Mutating a nanobody against the FAD assembly factor SdhE

The target, SdhE: MTGLILSSAELDPRRRRILFRCWHRGIREMDLILGQFAEAEIAQMDEATLDELERIMSEEDQDLVKYITGASPVPAHLQTPLFERIAACRPDFSPVTLEGLGRSE

The starting nanobody: DVQLVESGGGVVQPGGSLRLSCVASGYTDDIELMGWYRQAPGKEREKVAHINKYGHTSYADSAKGRFTISRDESKNTVYLQMNSLRPEDTAAYYCRARDEYNSRKYWGQGTLVTVSS

The site on SdhE is highly charged, with a basic patch formed by Arg17, Arg21 and Arg25 and an acidic stretch running through Glu59, Glu60, Asp61 and Asp63. Helices supply most of it, including Phe20, Met57, Ser58 and His77, while Arg25, Glu59 and Glu60 lie in loops. Both chains are numbered sequentially, without an antibody numbering scheme.

All structures and binding effects here were computed, and none was observed experimentally. Each round mutated the incumbent, the best design up to then, and was compared with it.

Round 1 made Tyr54→His in CDR2 and Arg98→Leu in CDR3, and the binder was predicted to hold the target far less firmly. No reliable complex emerged. Tyr54 had rested on SdhE's Arg55 and Ser58, while Arg98 had paired with the target's Asp61 and hydrogen-bonded to its backbone from Met57 to Glu59. Leucine can do neither of arginine's jobs, a plausible cause, although the mutations were not separated.

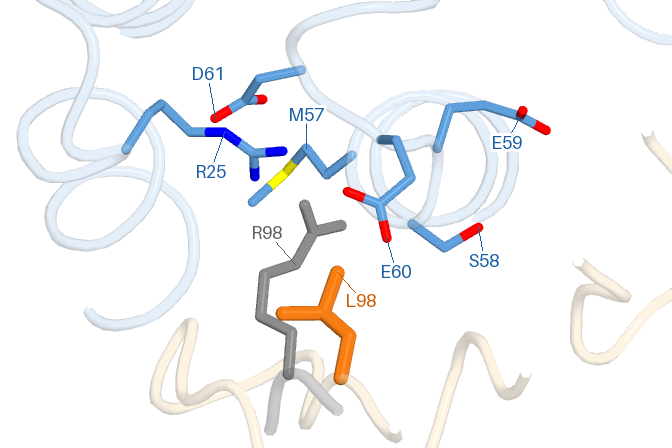
Arg98→Leu near the target's Arg25 and Met57 to Asp61, with the old side chain gray, the new one orange and target residues blue. The close-ups each come from a single predicted structure, whose polar contacts are dashed; only those that persist from model to model count as bonds in the text.

Round 2 paired Tyr54→His with Glu100→Thr in CDR3, and the computed hold was looser. The smaller ring still met SdhE's Arg55 but no longer its Ser58. Thr100 stayed against the target's Arg21, giving up glutamate's backbone hydrogen bond there and its salt bridge to Arg17. A new bridge from the binder's Arg96 to the target's terminal Glu105 apparently did not compensate.

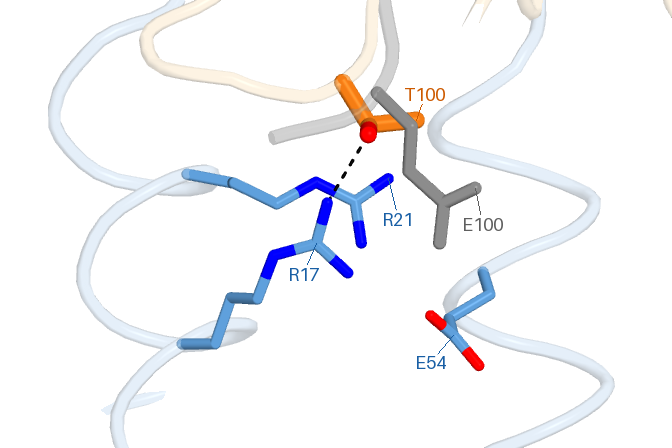
Glu100→Thr beside the target's Arg17, Arg21 and Glu54.

In round 3, Glu32→Gln in CDR1 and Asn52→Gln in CDR2 sharply reduced predicted binding. The complex could not be modelled with confidence. The first mutation removed the charge that had paired with SdhE's Arg21, and the second lengthened an amide that had hydrogen-bonded to its Ser58 and Glu59. Either could have mattered.

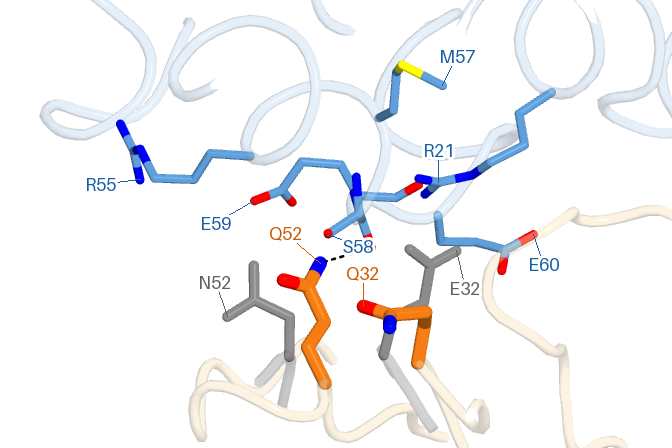
Asn52→Gln and Glu32→Gln, with the target's Arg21, Ser58 and Glu59.

Round 4 combined Glu32→Ala, Arg98→Lys and Tyr101→Gly, and predicted binding trailed the incumbent's badly. Ala32 lost the salt bridge to SdhE's Arg21, which the binder's Asp30 took up, and Gly101 lost tyrosine's contact with the target's Arg17. Lys98 remained near the like-charged Arg25 of SdhE without arginine's backbone bonds or its bridge to Asp61. A lone amino group seemed a poor substitute for the broad guanidinium.

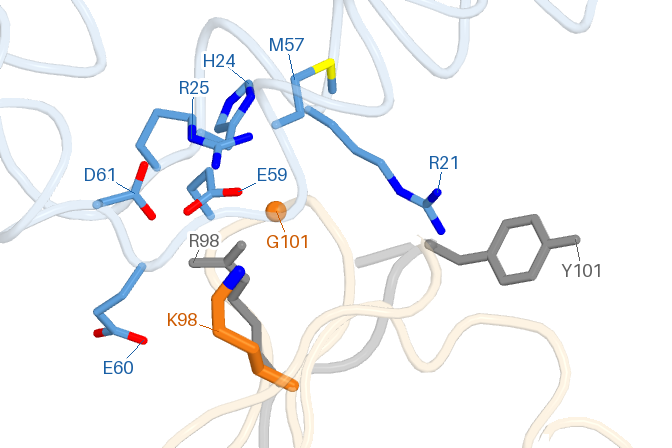
Arg98→Lys and Tyr101→Gly, with the target's Arg21, Arg25, Met57 and Asp61.

Round 5 introduced Glu32→Asp and, in CDR3, Asn102→His, which together helped predicted binding. Asn102 had had no lasting contact, whereas histidine lay against SdhE's Arg25 and hydrogen-bonded to both its side chain and backbone. The shorter Asp32 still touched the target's Ser58 but lost the bridge to Arg21, and the binder's Asn52 lost its bond to that serine. Engaging Arg25 was the likelier benefit, though it was not isolated. Both mutations entered the incumbent.

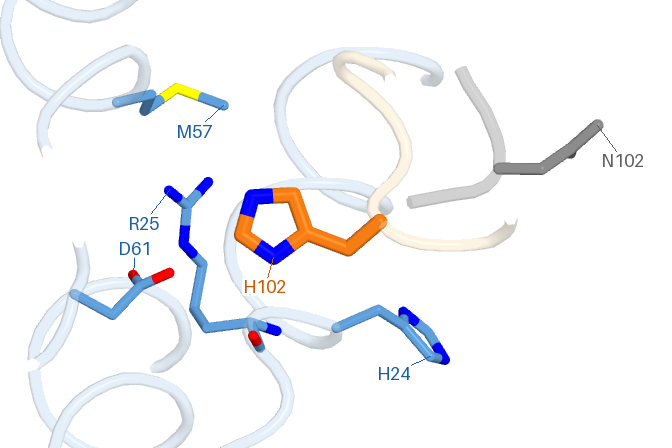
Asn102→His near the target's His24, Arg25 and Asp61, with the old binder laid onto the new pose.

Once Leu33→Ile, Glu100→Met and His102→Asp were introduced in round 6, the nanobody became a weaker binder in the model. Ile33 extended leucine's contact with SdhE's Glu60 to Ser58 and Glu59. However, Met100 lost the backbone bond to the target's Arg21, and Asp102 only grazed Arg25. An opposite charge placed near that arginine evidently did not guarantee a salt bridge.

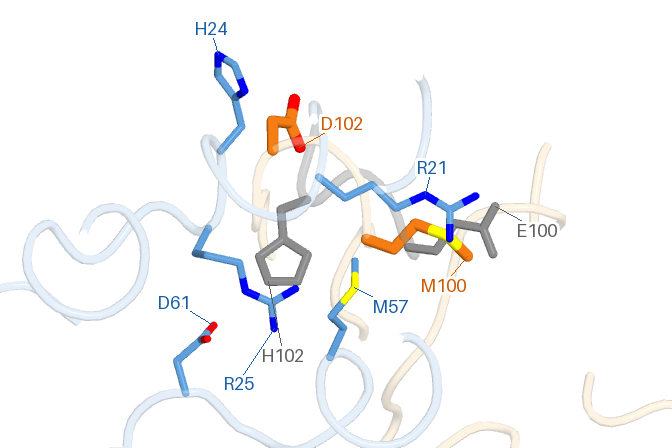
His102→Asp and Glu100→Met, with the target's Arg21, His24 and Arg25.

With Asp32→His, Arg98→Tyr and His102→Gln in round 7, the modelled grip was much weaker. His32 hardly reached the target, and Tyr98 merely brushed SdhE's Glu60. Gln102 left the target's Arg25 to bond with the backbone of Met57, Glu59 and Asp61, partly taking over from Arg98. Being neutral, it could not replace the salt bridge, which may explain some of the loss.

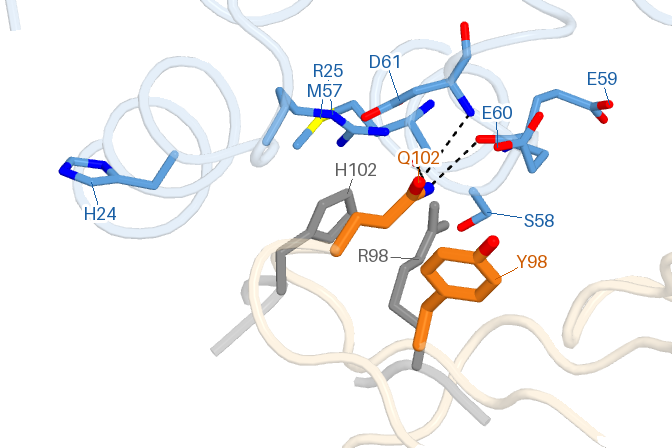
His102→Gln and Arg98→Tyr, with the target's Arg25 and Met57 to Asp61.

Round 8 made Lys53→Tyr in CDR2 along with His102→Gln, and the predicted hold was far looser. There was no trustworthy pose to inspect. Lys53 had only skimmed SdhE's Ser58 and His102 had been bonded to its Arg25, but those contacts cannot tell us which mutation did the damage.

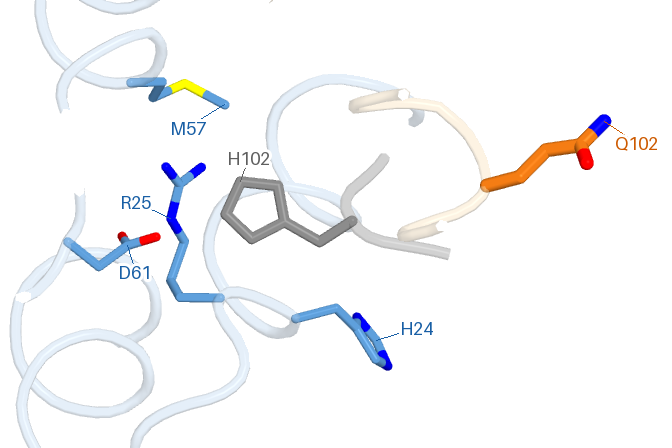
His102→Gln near the target's His24, Arg25 and Asp61, with the variant laid onto the earlier pose.

Round 9 tried Ser103→Tyr alone in CDR3, which left predicted binding about as it was. Serine had made no persistent contact, while tyrosine lay against SdhE's Arg25 and hydrogen-bonded to it. Perhaps this added little because the binder's His102 already engaged that arginine. The mutation was not kept.

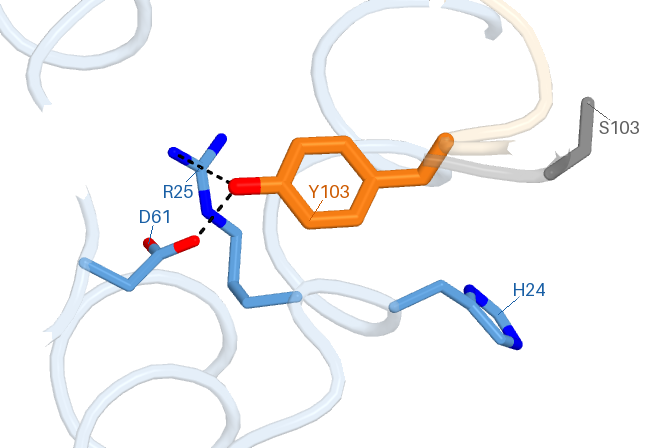
Ser103→Tyr beside the target's His24, Arg25 and Asp61.

In round 10, computed binding by the Asp32→Leu variant fell far behind the incumbent's. No convincing complex formed, and aspartate's modest contact with SdhE's Ser58 does not explain so large an effect. The position may need an acid, for the shape of CDR1 or for general attraction to the target's arginines.

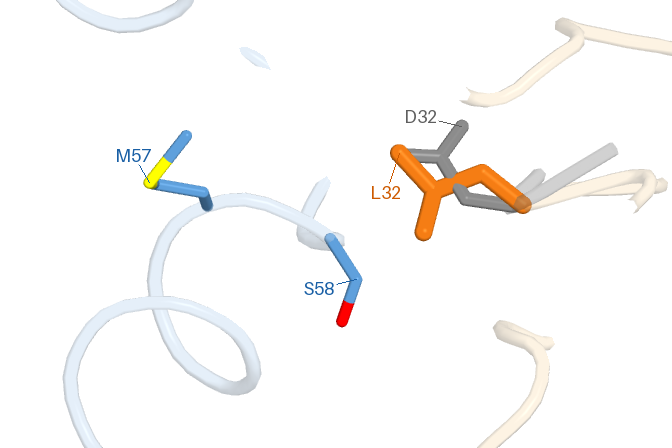
Asp32→Leu beside the target's Met57 and Ser58.

Round 11's single mutation, Arg98→Thr, severely hurt predicted binding. Threonine made no stable contact, forfeiting the bonds to SdhE's backbone and Asp61. The binder's Asn52 also lost its bond to the target's Glu59, Glu100 its packing on Arg21, and His102 its side-chain bond to Arg25. This isolated the importance of Arg98 and suggested that it also held its neighbours in place.

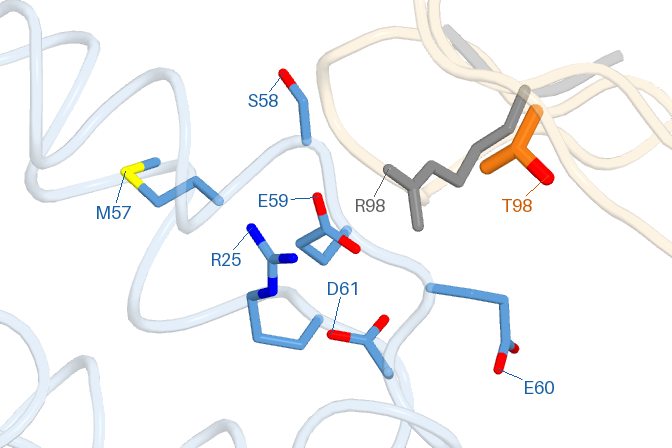
Arg98→Thr, with the target's Arg25 and Met57 to Asp61.

After Asp32→Ser, Asn52→His and Ser58→Ala in round 12, the nanobody was expected to be a much weaker binder. Its placement on the target was uncertain. The mutations removed the acid at 32, the amide bonded to SdhE's Glu59, and the CDR2 hydroxyl bonded to its Asp63, so the cost could not be apportioned.

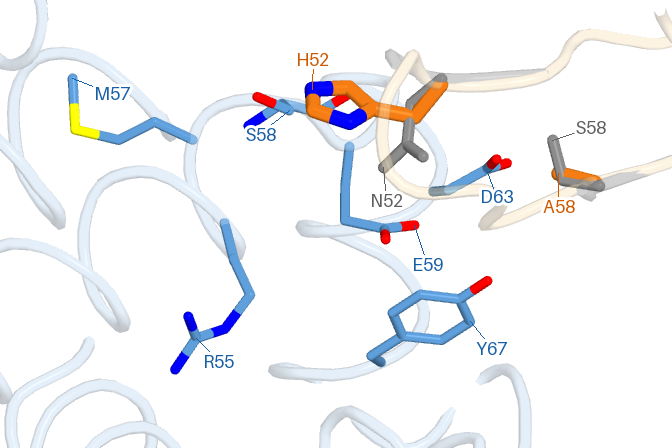
Asn52→His and Ser58→Ala near the target's Ser58, Glu59 and Asp63, with the variant laid onto the earlier pose.

With Tyr101→Asp in round 13, the binder was predicted to hold the target about as firmly as before. Tyrosine had lain across SdhE's Arg17, Phe20 and Arg21. Aspartate kept the Arg21 contact and formed a salt bridge to Arg17, as did the binder's Glu100. Charge pairing seemed to repay the lost aromatic surface, and Tyr101 stayed.

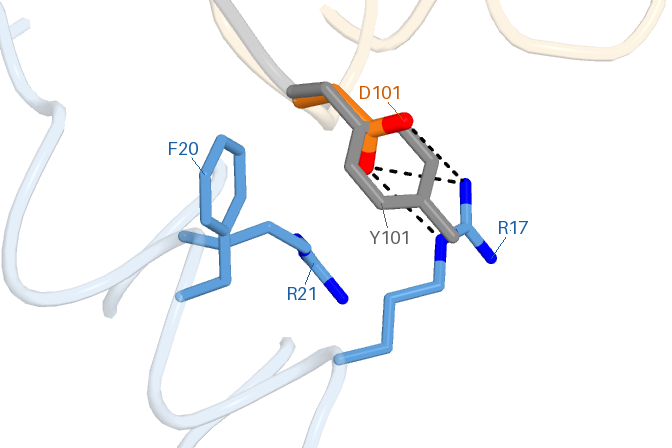
Tyr101→Asp beside the target's Arg17, Phe20 and Arg21.

Round 14 brought Asp32→Val, His50→Lys in CDR2 and Glu100→Leu, and the computed hold loosened greatly. No dependable pose resulted. His50 had rested on SdhE's Glu60 and Glu100 on its Arg21. Lysine might have suited the target's glutamate, but any benefit would have been hidden, since another aliphatic residue at 32 had been very costly by itself.

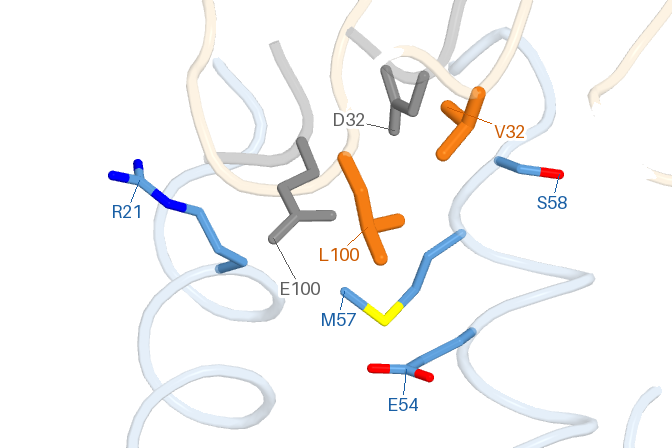
Glu100→Leu and Asp32→Val, with the target's Arg21, Glu54 and Ser58.

In round 15, the CDR2 mutations Tyr54→Asn, His56→Thr and Ser58→Gly cut predicted binding drastically. The model could not settle on a complex. Gone were the rings that had lain on SdhE's Arg55 and His77 and the hydroxyl bonded to its Asp63, so the smaller side chains probably left the loop too little to hold with.

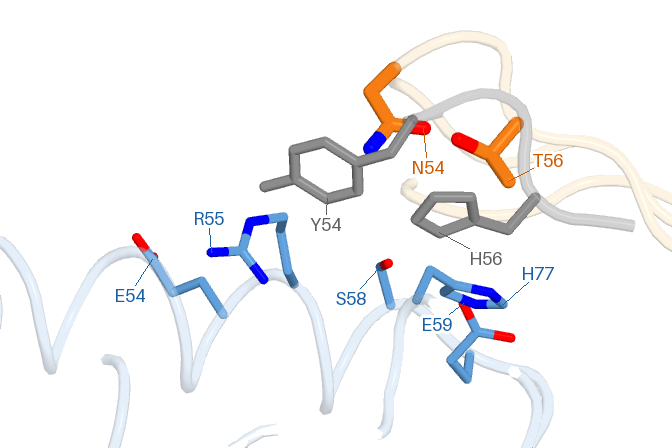
Tyr54→Asn and His56→Thr, with the target's Arg55, Ser58 and His77.

Round 16 tested the binder's Ser58→Arg alone, and predicted binding trailed that of the incumbent. In place of serine's hydrogen bond, arginine formed a salt bridge to SdhE's Asp63 and also bonded to its Tyr67. Other polar contacts appeared, but the binder's Asp32 came off the target's Ser58, and Arg98 lost its bond to the Met57 backbone. The long side chain may have shifted the binder enough to outweigh its gains.

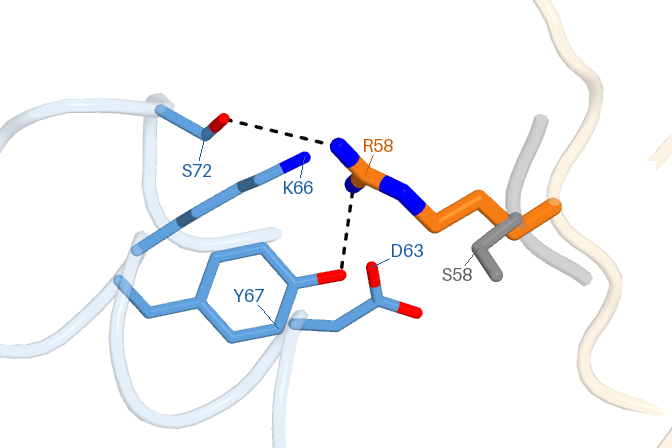
Ser58→Arg among the target's Asp63, Lys66, Tyr67 and Ser72.

Round 17 combined His56→Tyr, the reversion His102→Asn and Ser103→Tyr, and the set helped predicted binding. Tyr56 rested on SdhE's His77 without histidine's hydrogen bond. Asn102 let go of the target's Arg25, Tyr103 took it over, and the binder's Glu100 exchanged packing on Arg21 for a salt bridge. Tyr103 had been neutral beside His102, so the gain might have come from the larger ring at 56 or from having one partner for Arg25. All three were carried forward.

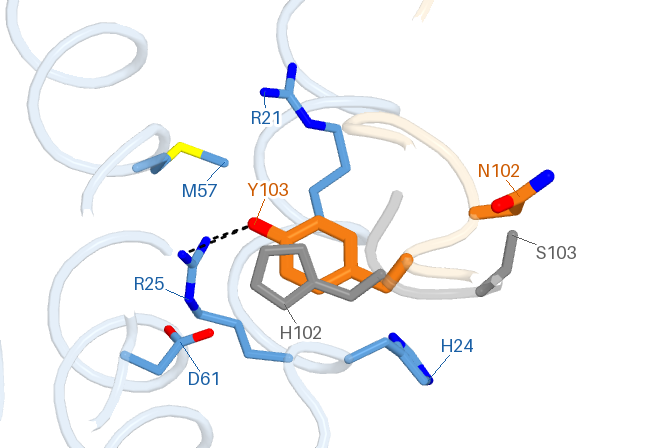
His102→Asn and Ser103→Tyr near the target's Arg21, Arg25 and Asp61, with the old binder laid onto the new pose.

Once Tyr56→Phe and Ser58→Ile were made in round 18, the nanobody became a far weaker binder by prediction. Phenylalanine preserved the contact with SdhE's His77, but isoleucine lost the hydrogen bond to its Asp63 and met Pro75 instead. The binder's His50 also moved from the target's Glu60 to Glu59. Losing the serine looked the likelier cause, though the pair was not separated.

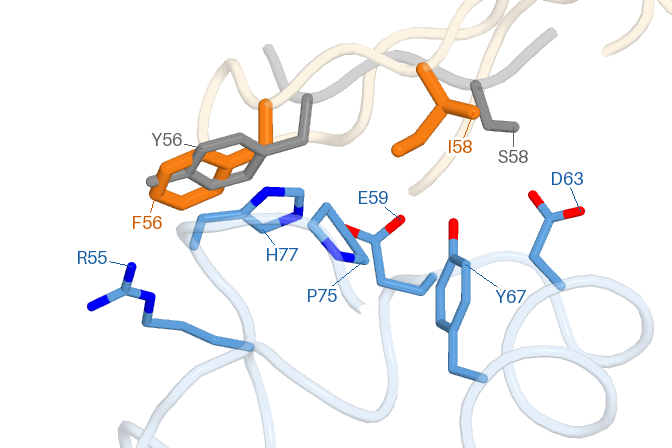
Ser58→Ile and Tyr56→Phe, with the target's Asp63, Pro75 and His77.

With Tyr103→His in round 19, the binder was predicted to hold the target more firmly. Histidine kept tyrosine's packing and hydrogen bond with SdhE's Arg25 and added bonds to that residue's backbone and to Asp61. A compact ring able to donate and accept hydrogen bonds seemed well suited to linking the basic and acidic patches. The binder's Asp30 and Glu100 also gained salt bridges to the target's Arg17. The mutation was kept.

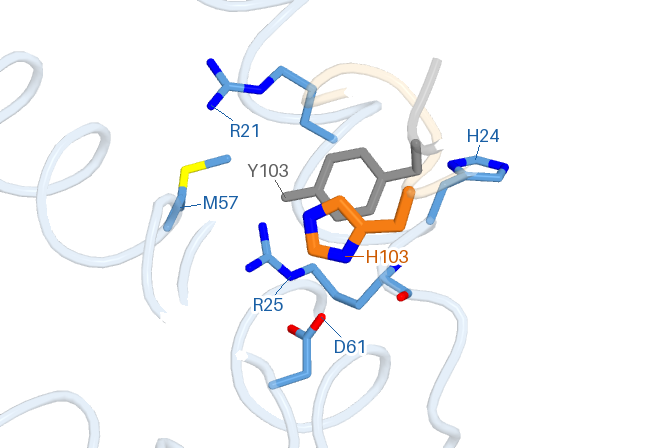
Tyr103→His, with the target's His24, Arg25 and Asp61.

That variant was the best overall, with a confidently modelled interface and far better predicted binding than the start. Its net mutations were Glu32→Asp, His56→Tyr and Ser103→His.

The final sequence: DVQLVESGGGVVQPGGSLRLSCVASGYTDDIDLMGWYRQAPGKEREKVAHINKYGYTSYADSAKGRFTISRDESKNTVYLQMNSLRPEDTAAYYCRARDEYNHRKYWGQGTLVTVSS

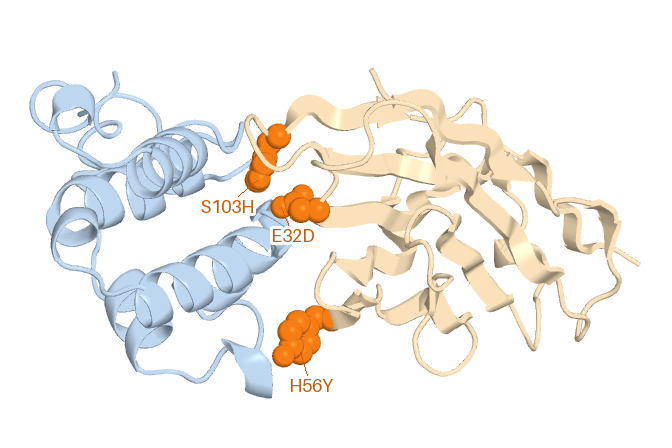
The final complex, with the target pale blue, the binder pale orange and side chains that differ from the start as orange spheres.

The predictions favored a binder anchored by Arg98, bonded to SdhE's Met57 to Glu59 backbone and Asp61, with His103 linking the target's Arg25 and Asp61. Facing the target's Arg17 and Arg21, they favored the acids Asp30 and Glu100, with either tyrosine or aspartate at 101. In CDR2 they favored aromatic rings at 54 and 56 against SdhE's Arg55 and His77, and a small hydroxyl at 58 for its Asp63. Asn52 against the target's Ser58 and Glu59, and Lys47 and Arg96 paired with its Asp63 and Glu60, were retained but never tested alone.

The clearest things to avoid were replacing Arg98, lengthening the binder's Ser58 to arginine, and putting a hydrophobic residue at 32. Every variant lacking an acid at 32 fared badly, even though Asp32 made no steady contact in the final model. Extra contacts alone did not ensure better predicted binding, and the gains came in designs that left the Arg98 network intact.